# An antibody Fv against a protein adenylyltransferase

The target was a protein adenylyltransferase, an enzyme that attaches AMP to proteins.

Target sequence: MLTSEEVINKLRKELSFLKKEFGIKKIGLFGSFAKGKPKEESDIDIIVEFEKSIGLAFMDLADYLENLFNKKVDILTPEGIRSIRVEKIAQKISKSVIYV

Starting Fv: VH: EVQLVESGGGLVQPGGSLKLSCAASGFTFSSYDMNWVRQAPGKGLEWVARIRNKGLSYDTYYADSVKDRFTISRDDSKNTAYLQMNNLKTEDTAVYYCARLNGPASNADDYWGQGTLVTVSS VL: QTVVTQEPSLTVSPGGTVTLTCGSSTGAAVPPRFLNWVQQKPGQAPRGLIGSRNIIFSGTPARFSGSLLGGKAALTLSGVQPEDEAEYYCLLRRSGRWVFGGGTKLTVL

In silico complex, binder last:
Amino acid sequence: MLTSEEVINKLRKELSFLKKEFGIKKIGLFGSFAKGKPKEESDIDIIVEFEKSIGLAFMDLADYLENLFNKKVDILTPEGIRSIRVEKIAQKISKSVIYV
Amino acid sequence: EVQLVESGGGLVQPGGSLKLSCAASGFTFSSYDMNWVRQAPGKGLEWVARIRNKGLSYDTYYADSVKDRFTISRDDSKNTAYLQMNNLKTEDTAVYYCARLNGPASNADDYWGQGTLVTVSS
Amino acid sequence: QTVVTQEPSLTVSPGGTVTLTCGSSTGAAVPPRFLNWVQQKPGQAPRGLIGSRNIIFSGTPARFSGSLLGGKAALTLSGVQPEDEAEYYCLLRRSGRWVFGGGTKLTVL
Repeated sequence: MLTSEEVINKLRKELSFLKKEFGIKKIGLFGSFAKGKPKEESDIDIIVEFEKSIGLAFMDLADYLENLFNKKVDILTPEGIRSIRVEKIAQKISKSVIYV
Repeated sequence: EVQLVESGGGLVQPGGSLKLSCAASGFTFSSYDMNWVRQAPGKGLEWVARIRNKGLSYDTYYADSVKDRFTISRDDSKNTAYLQMNNLKTEDTAVYYCARLNGPASNADDYWGQGTLVTVSS
Repeated sequence: QTVVTQEPSLTVSPGGTVTLTCGSSTGAAVPPRFLNWVQQKPGQAPRGLIGSRNIIFSGTPARFSGSLLGGKAALTLSGVQPEDEAEYYCLLRRSGRWVFGGGTKLTVL
């Protein structure tokens, strides 16, 4: 089973590549992997802040990260958090983030 | 030794259907994505479809030229990938290869089958 | 839709050095980290040579190498052999899909 430490270590090793290739300013975890309690079926919840809007290249990032981890990822941006209609959920996500 | 063996090609009329198989051996099939790639006579390679491995929930992707007509699937218990081709057109005439392409949660090497010919002709 | 471009044909003498390139139709950089190289000899099935991030596949002769050249992905053959006469494709992963270049026909004379 993939662990939170393994996810963080892989992200750290890939960080310079991800920043260069996808224009990433910050990348981090939230959800079960950020809390250190993932289950076998858990998706990896990723938060990404981009230097510029990447439009369709967003799906290339998702594909890359899923290949890196061999698990489904859910990618959220700060803008995505602000558009969450249930404010309590948006705040909970923002509080749980661990940036790499 | 990794092997990919395609079968099920043949002659079919426009509007017809055909199902291709790709039998895999020599690796843990369920850990790898599988792809179909075709080559029309005298032309280059064209990617057709991709099915993700079990870890990625078997998600599927299709080229626009075949979307809604072709369906990729797999049976990990039989180490086999499939391509169901419906409403075939003459432009679908090609050699169809199955391929394990490097990238997803797999070791680095790509592998290709020998291909199976599909001819769509009146 | 992204179009991946390659030189249509190149000629090299046995023992020579040749570099094949793989670029985007828009002129944007094509990073080698998302790109594979495939060889197809006449009448044969394709064979993988180099994978993403320029990983050399087992069985690929040492004379093949991948690099970045002026924003384009590049495949260099040093010390070309007659058996290297083939068509060479790059393929790029985009949004979960693969896109093949048009192929480069390499003639060894």

The site was mostly helical, with acidic residues (E14, E21, D60, D63, E66) alongside aromatic ones (F17, F22, Y64), and it extended to a loop carrying N70, K71 and K72. Target residues appear without a prefix, while H: and L: mark the binder's heavy and light chains, each numbered sequentially. All structures and all shifts in binding were computed, and none was checked by experiment. Each round started from the best design so far, the baseline.

## 1. L:R94N

In CDR-L3, L:R94 lay against D60 and formed a salt bridge with it. Asparagine was predicted to weaken binding. No reliable pose emerged, but losing a positive charge beside D60 was a plausible cause.

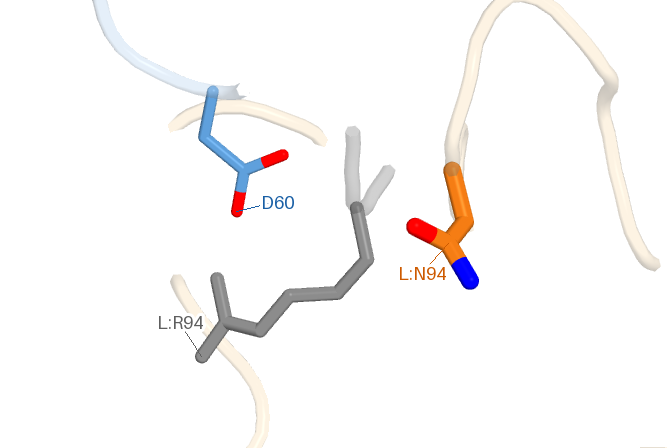
L:R94N beside D60, with the old side chain gray, the new one orange and the target blue. Each close-up shows one of several predicted models, with close polar atoms joined by dashes; the text counts only contacts that most of the models share.

## 2. H:G55A

H:G55 in CDR-H2 only grazed N70, K71 and K72. Predicted binding improved, and H:G55A joined the baseline. Alanine touched the loop just as lightly, while far away L:R33 gained bonds to E14 and Y64. Local contacts did not explain the gain, though alanine may have stiffened CDR-H2.

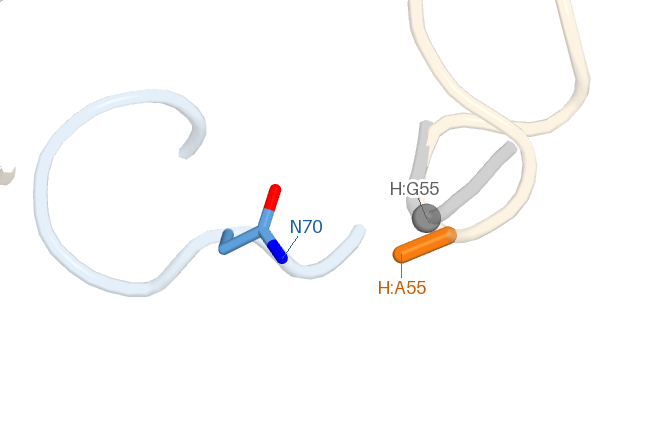
H:G55A beside N70.

## 3. H:R50Q + H:L56H + L:R53Y

H:R50 had a salt bridge to D63 and a hydrogen bond to N67, H:L56 rested on E66 and the N70–K72 loop, and L:R53 had no lasting contact. The variant came out far behind in the prediction and could not be placed confidently. Lost charge pairing or leucine packing may have contributed.

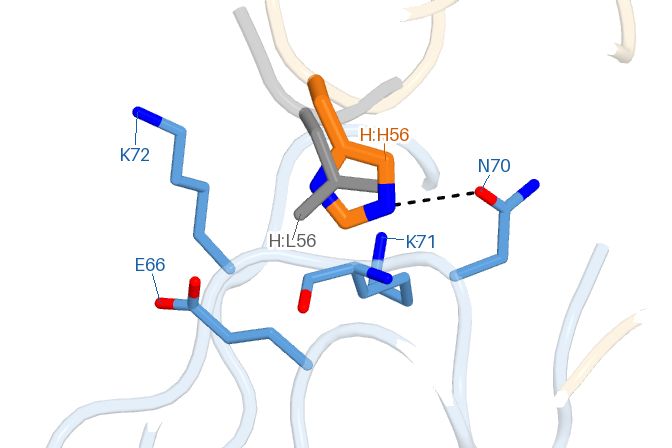
H:L56H with E66, N70, K71 and K72.

## 4. L:P31R

L:P31 in CDR-L1 sat against F17 and E21. This swap was expected to hurt binding. Arginine formed a salt bridge with E21 but left F17, suggesting that the new ion pair did not repay the loss of proline's packing or rigidity in this setting.

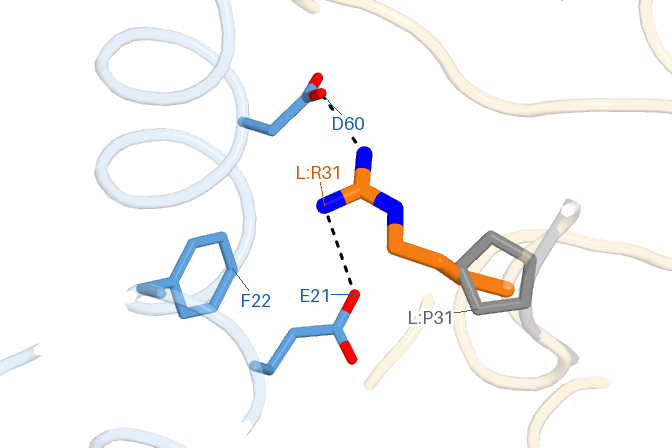
L:P31R near E21, F22 and D60, with the old binder overlaid on the new pose.

## 5. L:R33Y + L:F34M + L:R94Y

L:R33 engaged E14, F17 and Y64, L:F34 nestled among F17, E21, F22 and Y64, and L:R94 touched D60. Predicted binding fell sharply, and no dependable pose remained. Removing two positive charges and a well-packed ring probably suited this acidic, aromatic surface poorly, although no single swap could be blamed.

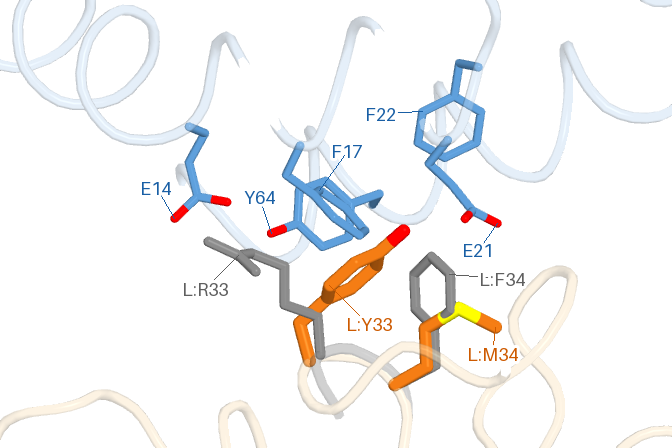
L:R33Y + L:F34M laid onto the earlier pose, with E14, F17, E21, F22 and Y64.

## 6. L:P31L

Leucine replaced the proline lying against F17 and E21. Predicted binding was essentially unchanged, so the baseline stood. Leucine merely brushed E21 and D60, and L:R33 lost its polar bonds. New packing of H:A105 on Y64 and N67 perhaps compensated.

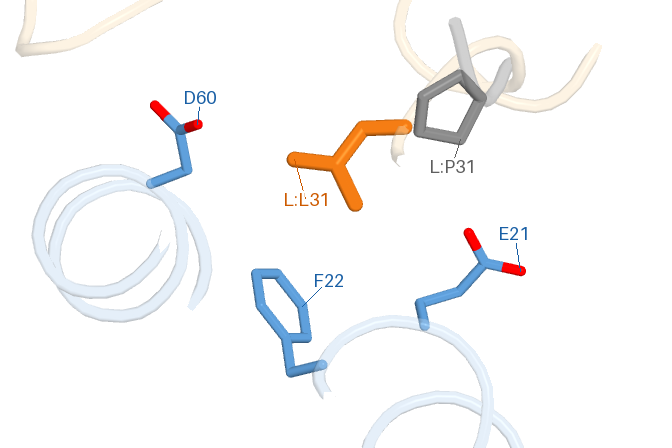
L:P31L near E21, F22 and D60, with the old binder overlaid on the new pose.

## 7. L:R33H

L:R33 paired with E14, leaned on F17 and Y64, and hydrogen-bonded to Y64. Histidine came out about level in the prediction and was not kept. It retained only the F17 contact, while L:R53 picked up the bond to Y64, which may have cushioned the change.

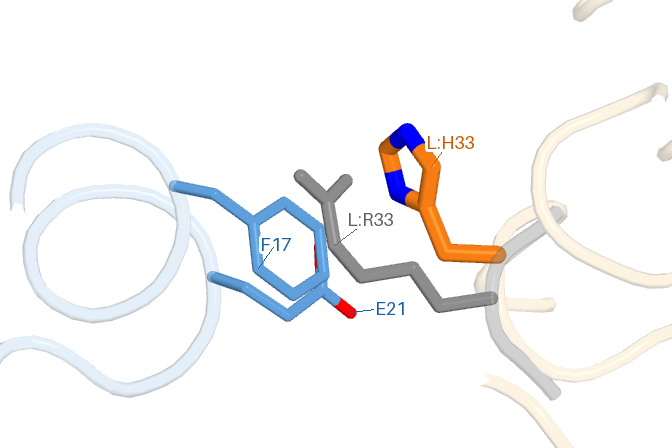
L:R33H near F17 and E21, with the old binder overlaid on the new pose.

## 8. H:P104L + L:R53Y + L:R94K

H:P104 in CDR-H3 rested on Y64 and N67, L:R53 had no stable partner, and L:R94 touched D60. Together the swaps were predicted to weaken binding. Leucine kept only Y64, tyrosine found no partner, and lysine paired with D60. L:F34 lost F17 and E21, so looser CDR-L1 packing may have been the cost.

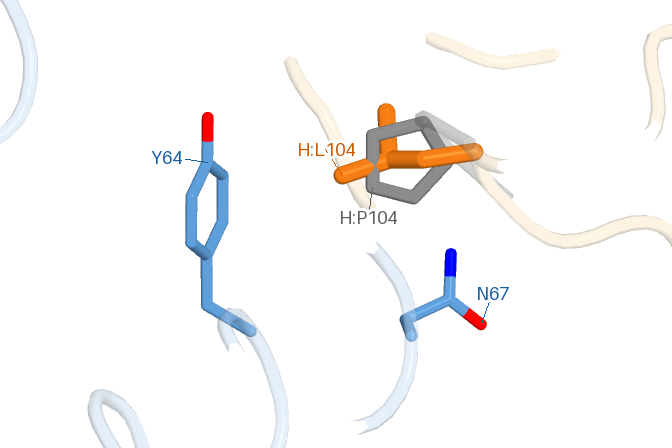
H:P104L with Y64 and N67.

## 9. L:S95M

L:S95 hydrogen-bonded to D60 through both backbone and side chain. Methionine made little difference to predicted binding and was set aside. It kept the backbone bond and reached the target's nonpolar L56 and M59, a gain possibly offset by losing the hydroxyl's bond and some contacts elsewhere.

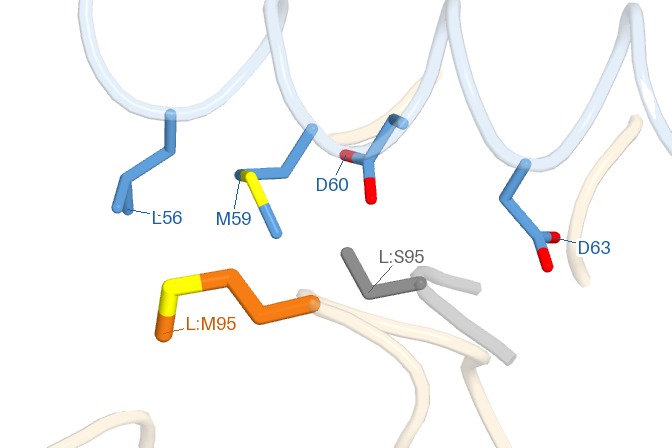
L:S95M with the target's L56, M59, D60 and D63.

## 10. L:R33N

Asparagine replaced the arginine spanning E14, F17 and Y64. Predicted binding stayed about the same, and the baseline was retained. The shorter side chain still touched F17 and hydrogen-bonded to E21, suggesting that this position did not need a charge.

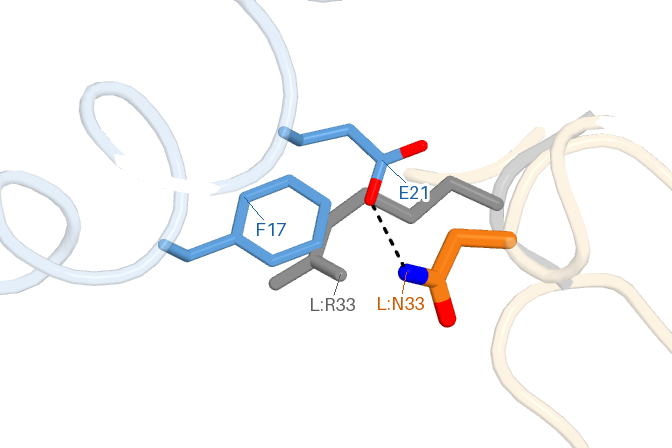
L:R33N near F17 and E21, with the old binder overlaid on the new pose.

## 11. H:N53H

H:N53 in CDR-H2 formed a hydrogen bond with N70. Histidine came out behind in the prediction. The bond survived, so the local contact offered no explanation. The bulkier ring may have shifted the fit, since H:P104 lost N67 and L:P31 lost F17.

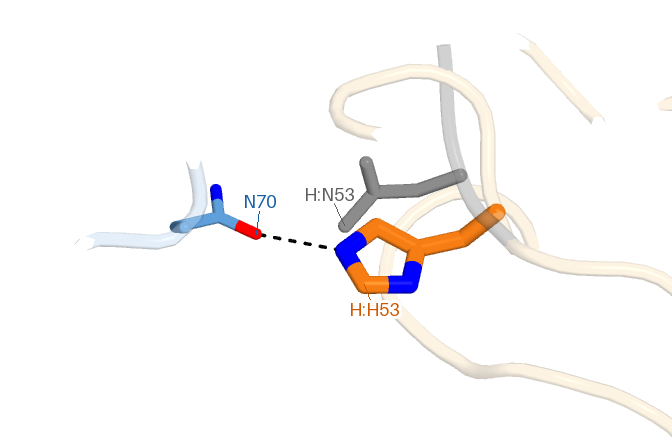
H:N53H beside N70.

## 12. H:L56E + L:R53Y + L:G96Y

H:L56 lay across E66 and the N70–K72 loop, L:R53 lacked a regular contact, and the backbone of L:G96 bonded to D63. The combination was expected to hurt binding badly, and it yielded no trustworthy pose. Glutamate might have repelled E66, or tyrosine might have crowded a turn suited to glycine.

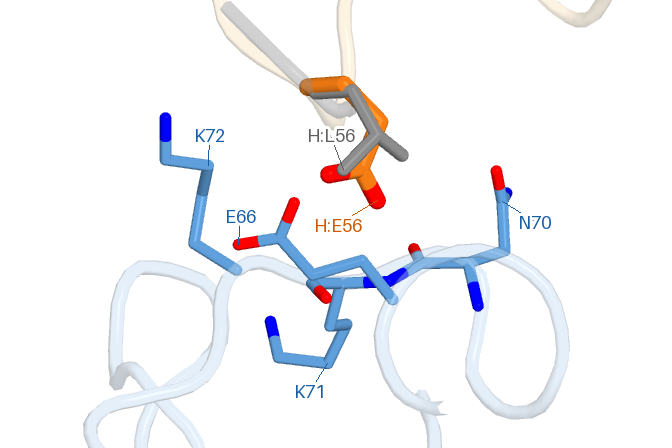
H:L56E laid onto the earlier pose, with E66, N70, K71 and K72.

## 13. L:R93L

L:R93 formed a salt bridge with D63. Leucine left predicted binding roughly where it was and was not adopted. It only skimmed N67. The lost bridge seemed dispensable, perhaps because H:R50 also paired with D63.

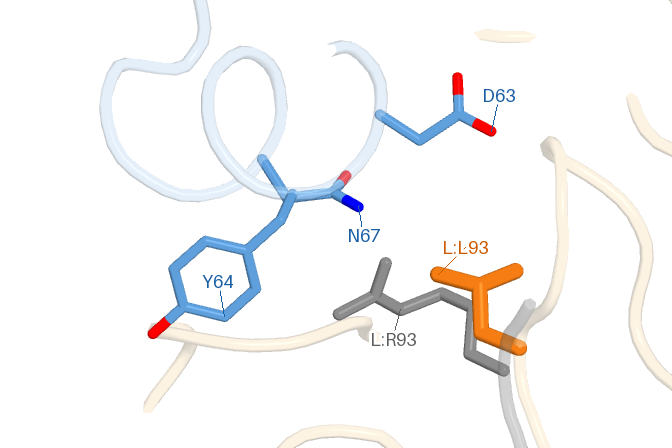
L:R93L with D63, Y64 and N67.

## 14. H:P104V + L:F34H + L:R94N

H:P104 touched Y64 and N67, L:F34 contacted E21 and the aromatic cluster, and L:R94 lay against D60. Predicted binding was reduced. Valine added L68, histidine kept Y64 but traded its other partners for a bond to D60, and asparagine made no lasting contact. Thinner aromatic packing and loss of the H:R50 bridge to D63 were possible causes.

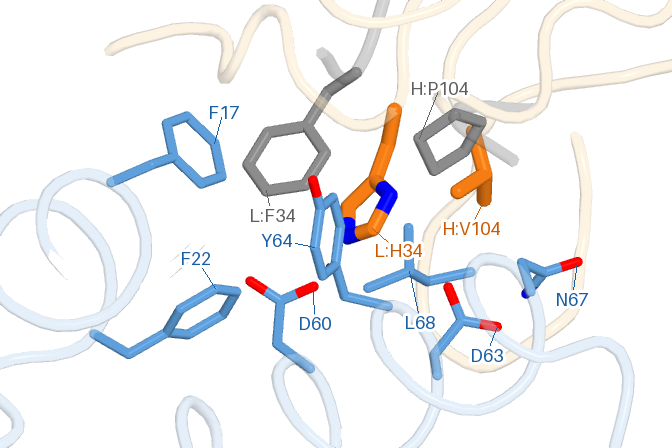
L:F34H + H:P104V with F17, F22, D60, D63, Y64, N67 and L68.

## 15. L:R33S

Serine took the place of the arginine contacting E14, F17 and Y64. The prediction was close to a tie, leaving the baseline in place. Like asparagine, serine touched F17 and bonded to E21. L:R53 engaged F17 and Y64, apparently covering for the missing arginine.

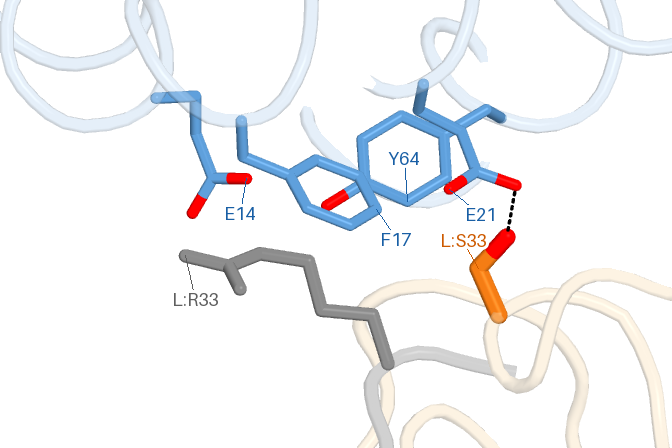
L:R33S with E14, F17, E21 and Y64.

## 16. H:A55G + L:P31N + L:R93K

H:A55 grazed the N70–K72 loop, L:P31 met F17 and E21, and L:R93 paired with D63. This set was predicted to weaken binding. Glycine still grazed the loop, asparagine bonded to E21, and lysine preserved the salt bridge. Undoing round 2 plausibly contributed, though its share was not isolated.

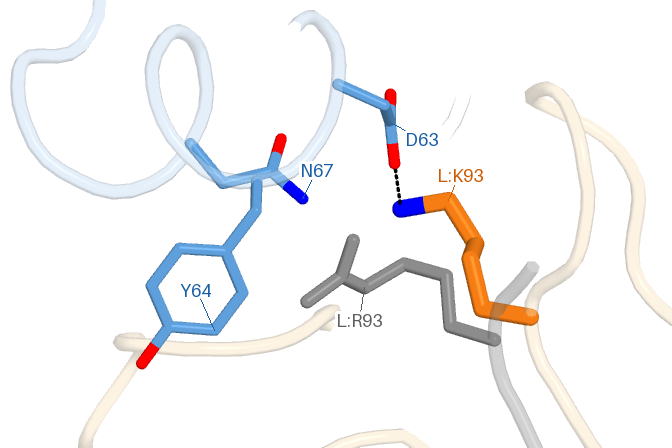
L:R93K with D63, Y64 and N67.

## 17. H:S57F + L:P31S + L:R94K

H:S57 lightly touched K72, L:P31 rested on F17 and E21, and L:R94 lay against D60. The variant fell behind in the prediction. Phenylalanine settled against K72 and lysine paired with D60, while serine scarcely reached proline's former partners. These mixed changes gave no clear cause.

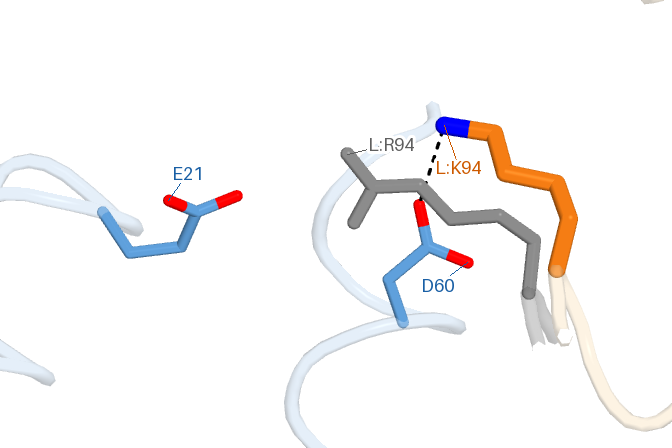
L:R94K with E21 and D60.

## 18. L:P31R + L:R33N + L:S95M

L:P31 touched F17 and E21, L:R33 engaged E14, F17 and Y64, and L:S95 bonded to D60. The trio was predicted to strengthen binding and became the baseline.

L:R31 now formed salt bridges to both E21 and D60, bonded to the E21 backbone and lay against F22. L:N33 touched F17 and bonded to E21, while L:M95 covered the target's L56 and M59 and kept its backbone bond to D60. Singly, these swaps had been unfavorable or neutral in the prediction, so the benefit depended on combining them. Perhaps shortening L:R33 and removing its charge let the new arginine settle between the two acids.

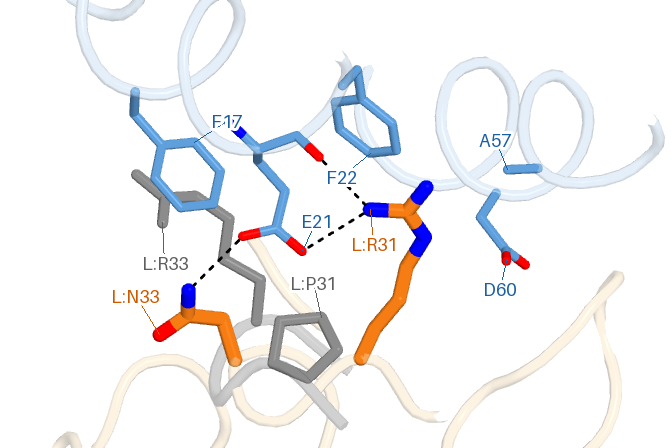
L:P31R + L:R33N with F17, E21, F22, A57 and D60, the old binder overlaid on the new pose.

## The resulting design and the target's preferences

The best design carried H:G55A + L:P31R + L:R33N + L:S95M. It came out far ahead of the start in the prediction, with moderate confidence in its modelled interface.

Final Fv: VH: EVQLVESGGGLVQPGGSLKLSCAASGFTFSSYDMNWVRQAPGKGLEWVARIRNKALSYDTYYADSVKDRFTISRDDSKNTAYLQMNNLKTEDTAVYYCARLNGPASNADDYWGQGTLVTVSS VL: QTVVTQEPSLTVSPGGTVTLTCGSSTGAAVRPNFLNWVQQKPGQAPRGLIGSRNIIFSGTPARFSGSLLGGKAALTLSGVQPEDEAEYYCLLRRMGRWVFGGGTKLTVL

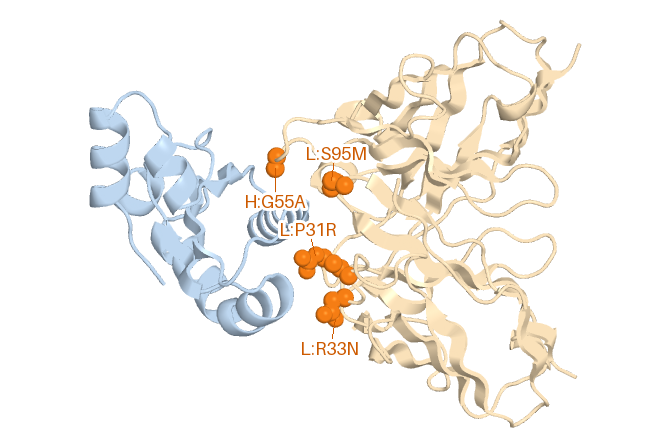
The final complex, with the target pale blue, the binder pale orange and side chains changed from the start as orange spheres.

The predictions favored well-placed positive charges facing the target's acids: H:R50 and H:R52 at D63 and E66, and L:R94 at D60. Arginine at L:31 was favored only in company with asparagine at L:33 and methionine at L:95. Some charges were dispensable, as L:33 accepted histidine, asparagine or serine, and L:93 accepted leucine.

The preferred design also kept nonpolar packing, with L:F34 in the aromatic cluster, H:P104 on Y64 and H:L56 along the loop, although these were changed only in combinations. Near N70, the predictions favored alanine over glycine at H:55 and asparagine over histidine at H:53. They argued against asparagine at L:94, and most strongly against combined swaps that stripped away positive charge while also replacing H:L56 or L:F34.